# Substitutions in an antibody Fv against a bacterial anti-sigma factor antagonist

The starting design was an antibody Fv set against a largely helical face of a bacterial anti-sigma factor antagonist. All structures, and all judgements of whether binding rose, fell or held, were computed rather than measured.

Target: MEIVTKKEKGAVVVLLNGKLDAGSSPELEKEIDKIAAEGEKHLILDLAQLSYISSAGLRVILAGSKKLKNKQGSLYVSALGSMVREVFEVSGFSSIIPIFPSSDEALKKIG

Starting design, numbered sequentially along each chain: VH: DVQLKQSGPGLVQPSQSLSITCTVSGFSLTDYQVHWVRQSPGKGLEWLGVIAGNGKTRYNAAFISRLTISKDNSKSQVFFKMNSLQANDTGIYYCGRGDLFFSIDYWGQGTSVTVSS VL: DIQMTQTTSSLSASLGDRVTISCRASQDIGKEVNWYQQKPDGTVKLLIYYASKLASGVPSRFSGSGSGTDYSLTISNLEQEDIATYFCQQSDEGLWTFGGGTKLEIK

Heavy Leu100, Phe101 and Phe102 in CDR-H3 covered a patch that included target Val90, Phe93 and Ile96. Heavy Gln33 hydrogen-bonded to the backbone of target Val90 and Ser91, and light CDR-L3 held target Ser54 to Ala56. Salt bridges joined heavy Lys56 to target Glu89 and light Glu32 to target Arg59.

1. The complex bearing heavy A52E and R58D was predicted to be far looser than the starting one. Heavy Ala52 had rested against target Val90, which heavy Arg58 only grazed. No reliable pose emerged, but the new carboxylates may have been repelled by target Glu86 and Glu89.

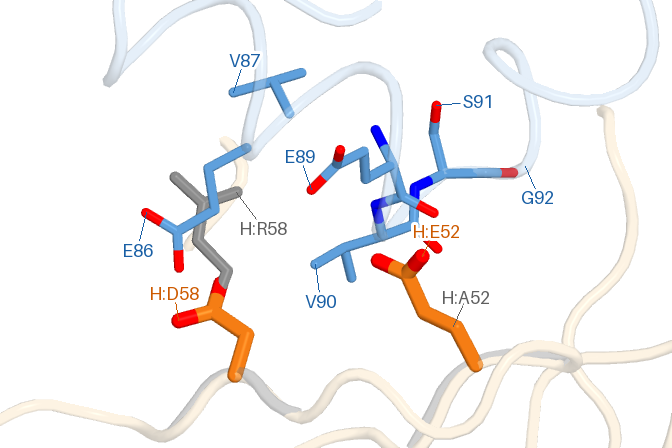
Heavy A52E and R58D overlaid on the earlier pose near target Glu86, Glu89 and Val90, with old side chains gray, new ones orange and target residues blue. Each close-up shows one of several predicted models, with close polar atoms joined by dashes; the discussion ignores those that don't recur across predictions.

2. With heavy K56R and R58S, the computed verdict was improvement. Heavy Arg56 paired with target Glu86, whereas the lysine had paired with Glu89, which now hydrogen-bonded to heavy Asn54. Heavy position 58 remained peripheral. Engaging both acids plausibly helped, and this candidate became the working design.

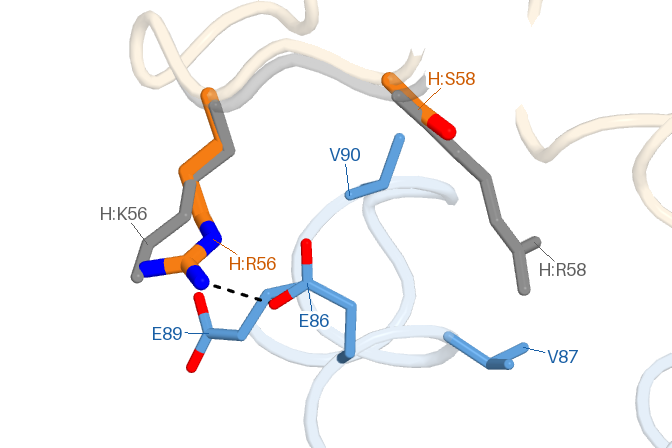
Heavy K56R and R58S beside target Glu86, Glu89 and Val90.

3. Upon heavy F101L and light Y50H, the complex was predicted to form about as readily. The leucine preserved the phenylalanine's contacts with target Ser55, Val90 and Ser91. The histidine added a hydrogen bond to target Arg59, while heavy Leu100 lost its backbone bond to target Ser91. Gains and losses may have cancelled, and neither substitution was kept.

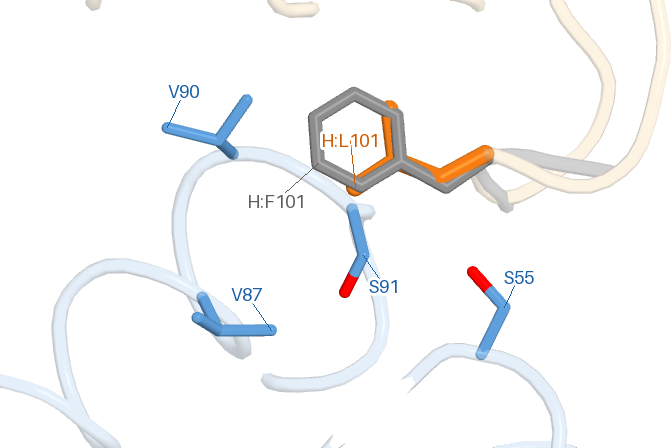
Heavy F101L beside target Ser55, Val90 and Ser91.

4. Per the model, heavy Q33S with R56K probably lowered affinity greatly. The candidate could not be placed with confidence. Lysine had been tolerated in the starting design, so suspicion fell on serine being too short to reach the target backbone as heavy Gln33 had.

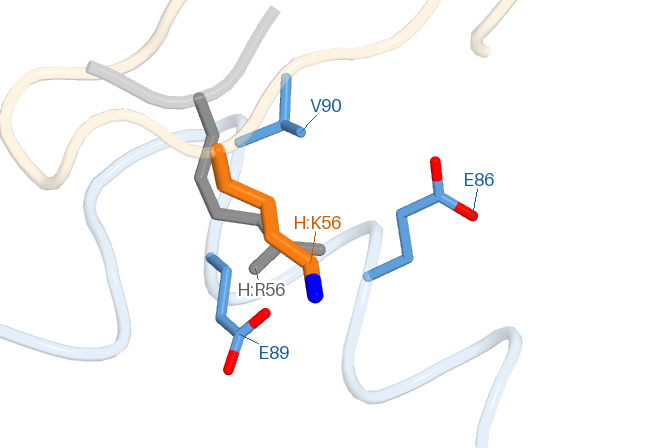
Heavy R56K beside target Glu86, Glu89 and Val90.

5. Predicted binding by the light D92E and E93M variant surpassed that of the working design. Light Glu92 retained hydrogen bonds to target Ser54, Ser55 and Ala56 and also bonded to the backbone of target Ala22, presumably through its extra methylene's reach. Light position 93 only brushed target Tyr52 before and after. Both substitutions were carried forward.

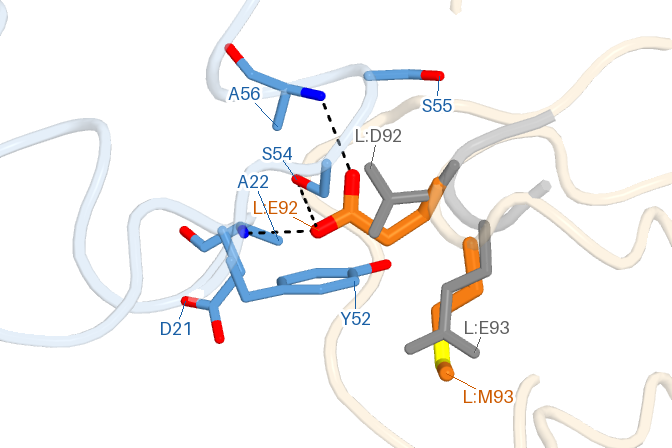
Light D92E and E93M beside target Ala22, Tyr52 and Ser54.

6. Heavy L100P with light S91N weakened the modelled interaction. Heavy Leu100 had lain against target Gly92, Phe93 and Ile96 and bonded to the backbone of target Ser91. Proline, which is compact and lacks an amide hydrogen, held no lasting contact. Light Asn91 kept the backbone bond to target Ser55, making proline the likelier cause.

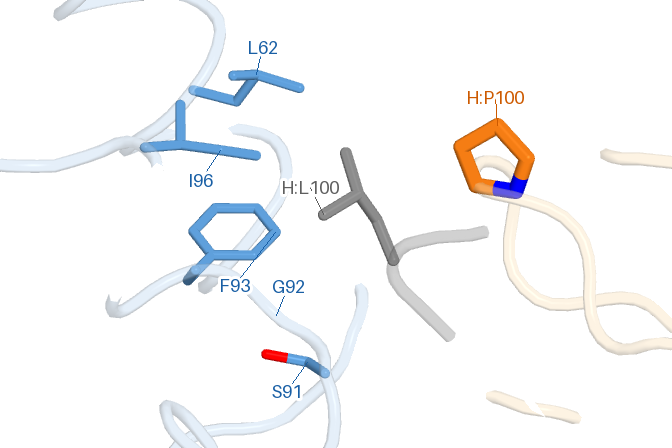
Heavy L100P beside target Gly92, Phe93 and Ile96.

7. The complex bearing heavy R56M and light Y50L was predicted to be looser than with the working design. Methionine lay along target Glu86, Glu89 and Val90 but could not replace the arginine's salt bridge, by then with Glu89. Leucine still touched target Arg59, so the lost charge may have mattered more.

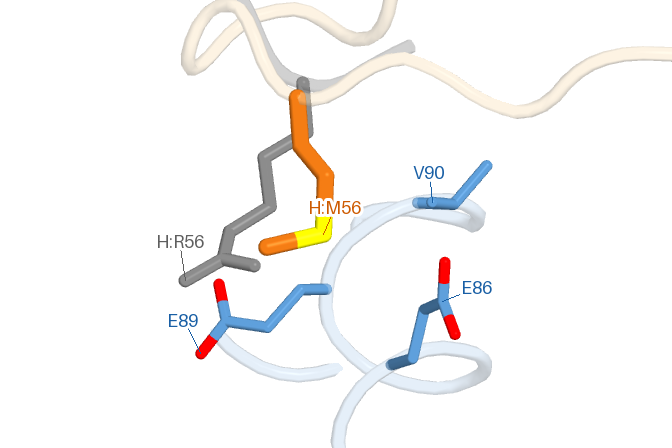
Heavy R56M beside target Glu86, Glu89 and Val90.

8. With heavy L100F and light S91D and E92G, the computed verdict was severe impairment. No dependable pose was available to apportion blame. Glycine necessarily removed the side chain that had reached target Ala22, and the added bulk and charge elsewhere may have compounded that loss.

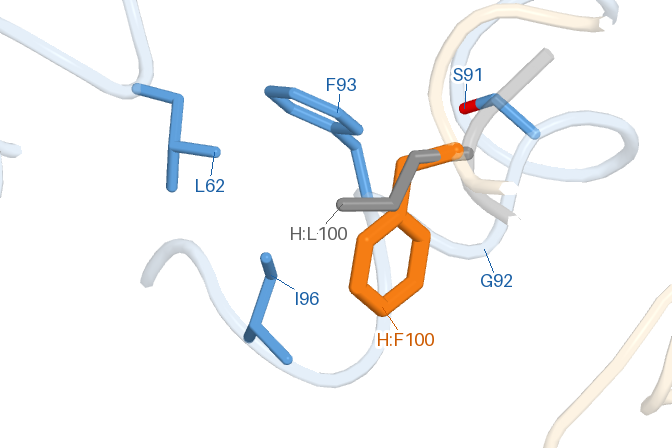
Heavy L100F beside target Leu62, Phe93 and Ile96.

9. Upon heavy F102W and light G30N, the complex was predicted to form far less readily. Heavy Phe102 had fitted against target Ser55, Arg59 and Phe93, and light Gly30 had skimmed target Ala22. Either larger residue might have crowded the interface, but the pose was too uncertain to tell.

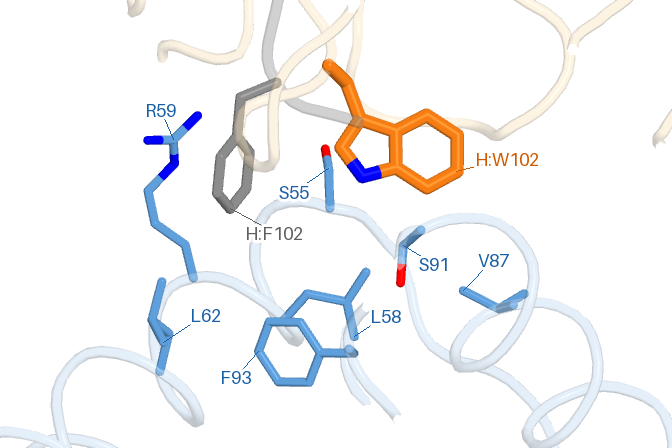
Heavy F102W beside target Ser55, Arg59 and Phe93.

10. Per the model, heavy F102D with light E32Q probably cut affinity sharply. The salt bridge to target Arg59 passed from light Glu32 to heavy Asp102, while light Gln32 hydrogen-bonded to that arginine. The aromatic packing vanished, and heavy Leu100 left target Gly92 and Phe93. A relocated ion pair apparently could not replace nonpolar contact.

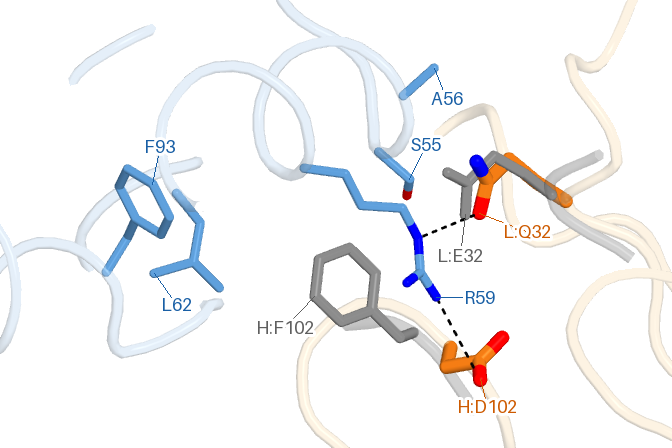
Heavy F102D and light E32Q beside target Ser55, Arg59 and Phe93.

11. Predicted binding by the heavy N54T and S103T variant trailed that of the working design. Heavy Asn54 had hydrogen-bonded to the backbone and side chain of target Glu89, which the shorter threonine scarcely reached. Heavy position 103 made no persistent contact either way, pointing to the lost amide.

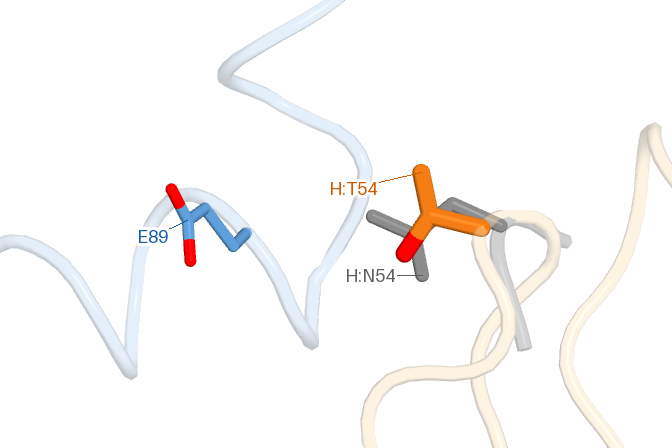
Heavy N54T beside target Glu89.

12. Heavy F102Q with light E92D greatly weakened the modelled interaction. No trustworthy pose resulted. The pair removed the ring that had met target Phe93 and shortened the acid that had reached target Ala22, and both losses may have contributed.

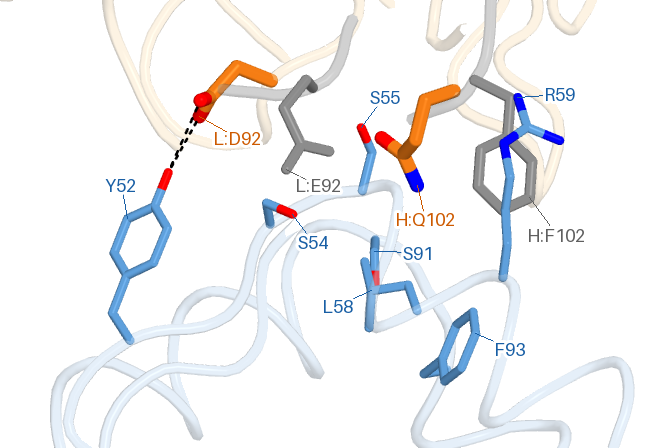
Light E92D and heavy F102Q beside target Ser54, Arg59 and Phe93.

13. The complex bearing heavy F102W and light Y50Q was predicted to be looser. Tryptophan hydrogen-bonded to target Ser55 and glutamine to target Arg59. However, the indole met target Leu58 in place of Phe93, and heavy Leu100 lost target Ile96. The new polar bonds seemingly did not repay the disturbed packing.

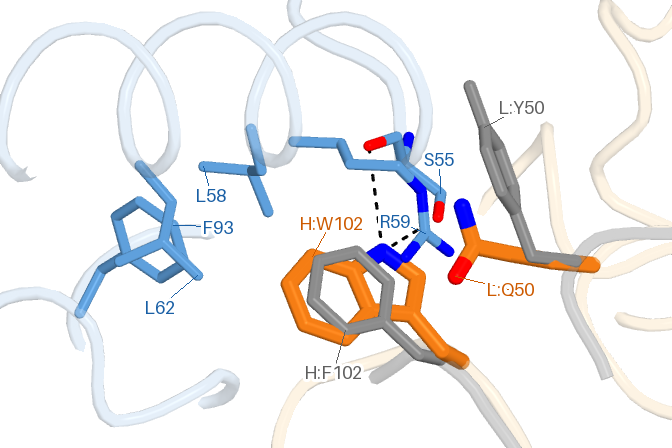
Heavy F102W and light Y50Q beside target Ser55, Leu58 and Arg59.

14. With heavy N54S and light E92D and M93E, the computed verdict was marked impairment. Target Glu89 lost its hydrogen bonds to heavy position 54 and its salt bridge to heavy Arg56, and light Asp92 fell short of target Ala22. A hydrogen bond from light Glu93 to target Tyr52 appeared insufficient compensation.

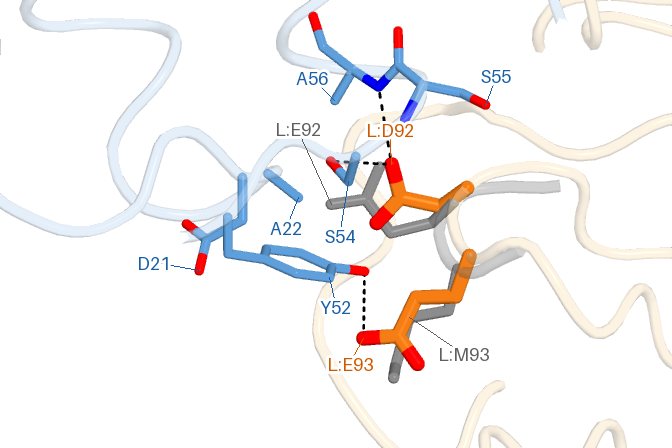
Light E92D and M93E beside target Ala22, Tyr52 and Ser54.

15. Upon heavy A52G and light S91N and L95P, the complex was predicted to form far more readily. The substituted residues' own contacts explained little: heavy Gly52 eased away from target Val90, light Asn91 kept its backbone bond, and light Pro95 had no stable contact.

Around them, however, the interface rearranged. Heavy Phe101 moved onto target Leu58, Arg59, Leu62 and Phe93, while heavy Phe102 moved onto target Val87, Val90 and Ser91. Heavy Val50 reached target Val90, and heavy Arg56 paired with both target Glu86 and Glu89. Room from glycine and loop stiffening from proline may have allowed this, though no substitution was tested alone. All three entered the working design.

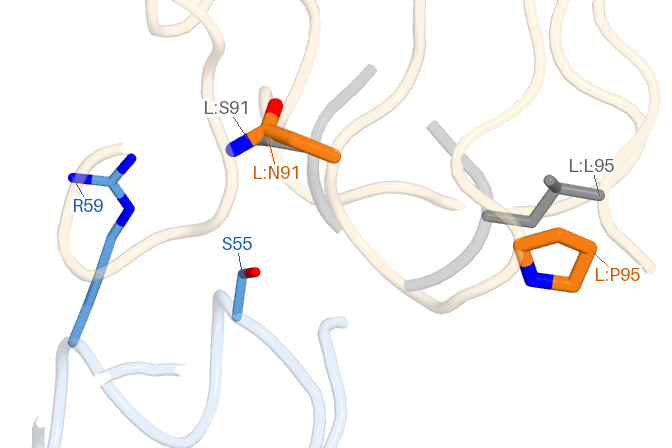
Light S91N and L95P with target Ser55 and Arg59.

16. Per the model, heavy R56M with F102Q probably lowered affinity. Methionine kept the arginine's packing without its salt bridges, and glutamine gave up the ring's hold on target Val87 and Val90. Heavy Phe101 also lost its backbone bond to target Ser55. Both charge pairing and hydrophobic cover seemed to suffer.

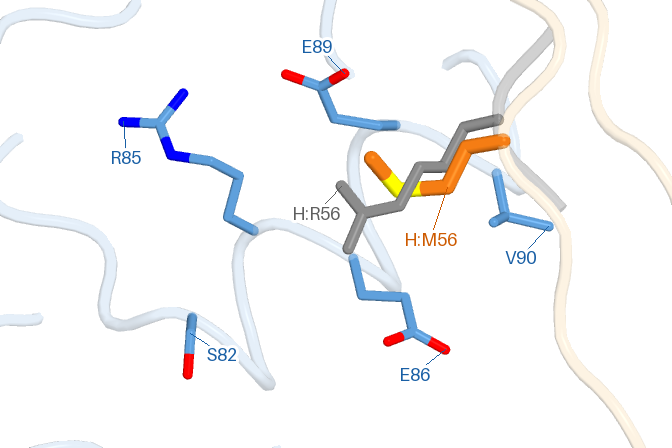
Heavy R56M beside target Glu86, Glu89 and Val90.

17. Predicted binding by the heavy R56N and F101E variant fell far behind that of the working design. Asparagine offered only hydrogen bonding to target Glu89. Glutamate formed a salt bridge with target Arg59 but abandoned Leu58, Leu62 and Phe93, and heavy Phe102 slipped off target Val87 and Val90. Charge again appeared a poor substitute for a ring.

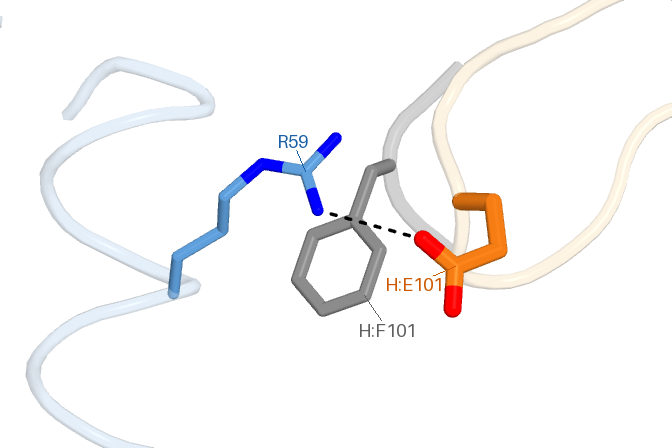
Heavy F101E beside target Arg59, with the old binder overlaid on the new pose.

Candidate 15 was the best overall, with a confidently modelled interface and predicted binding far better than at the start. It carried heavy A52G, K56R and R58S and light S91N, D92E, E93M and L95P.

Final design: VH: DVQLKQSGPGLVQPSQSLSITCTVSGFSLTDYQVHWVRQSPGKGLEWLGVIGGNGRTSYNAAFISRLTISKDNSKSQVFFKMNSLQANDTGIYYCGRGDLFFSIDYWGQGTSVTVSS VL: DIQMTQTTSSLSASLGDRVTISCRASQDIGKEVNWYQQKPDGTVKLLIYYASKLASGVPSRFSGSGSGTDYSLTISNLEQEDIATYFCQQNEMGPWTFGGGTKLEIK

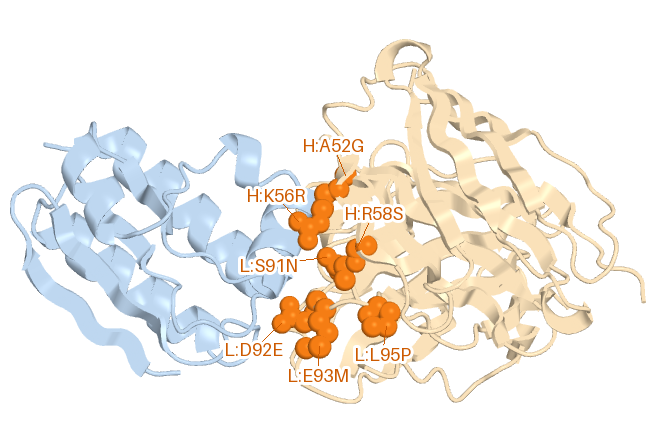
The final complex, with the target pale blue, the binder pale orange and side chains that differ from the start as orange spheres.

Overall, the predictions favored a hydrophobic CDR-H3: heavy Leu100 against target Phe93 and Ile96, heavy Phe101 against target Leu58 and Leu62, and heavy Phe102 against target Val87 and Val90. At the target's acidic edge, Glu86 and Glu89, they favored a long cation, heavy Arg56, supported by heavy Asn54 and Ser58. Heavy Gln33 and light Glu92 supplied polar side chains long enough to reach the target backbone, and light Glu32 countered target Arg59. Heavy Gly52 with light Asn91 and Pro95 was favored as a set.

Although substitutions were always judged in combination, the predictions argued against acids at heavy 52 and 58, proline at heavy 100, an acid at heavy 101, and polar residues or tryptophan at heavy 102. They also disfavored neutralizing heavy 56 or shortening heavy 33, heavy 54 or light 92. New polar contacts did not pay when they came at the cost of the hydrophobic core.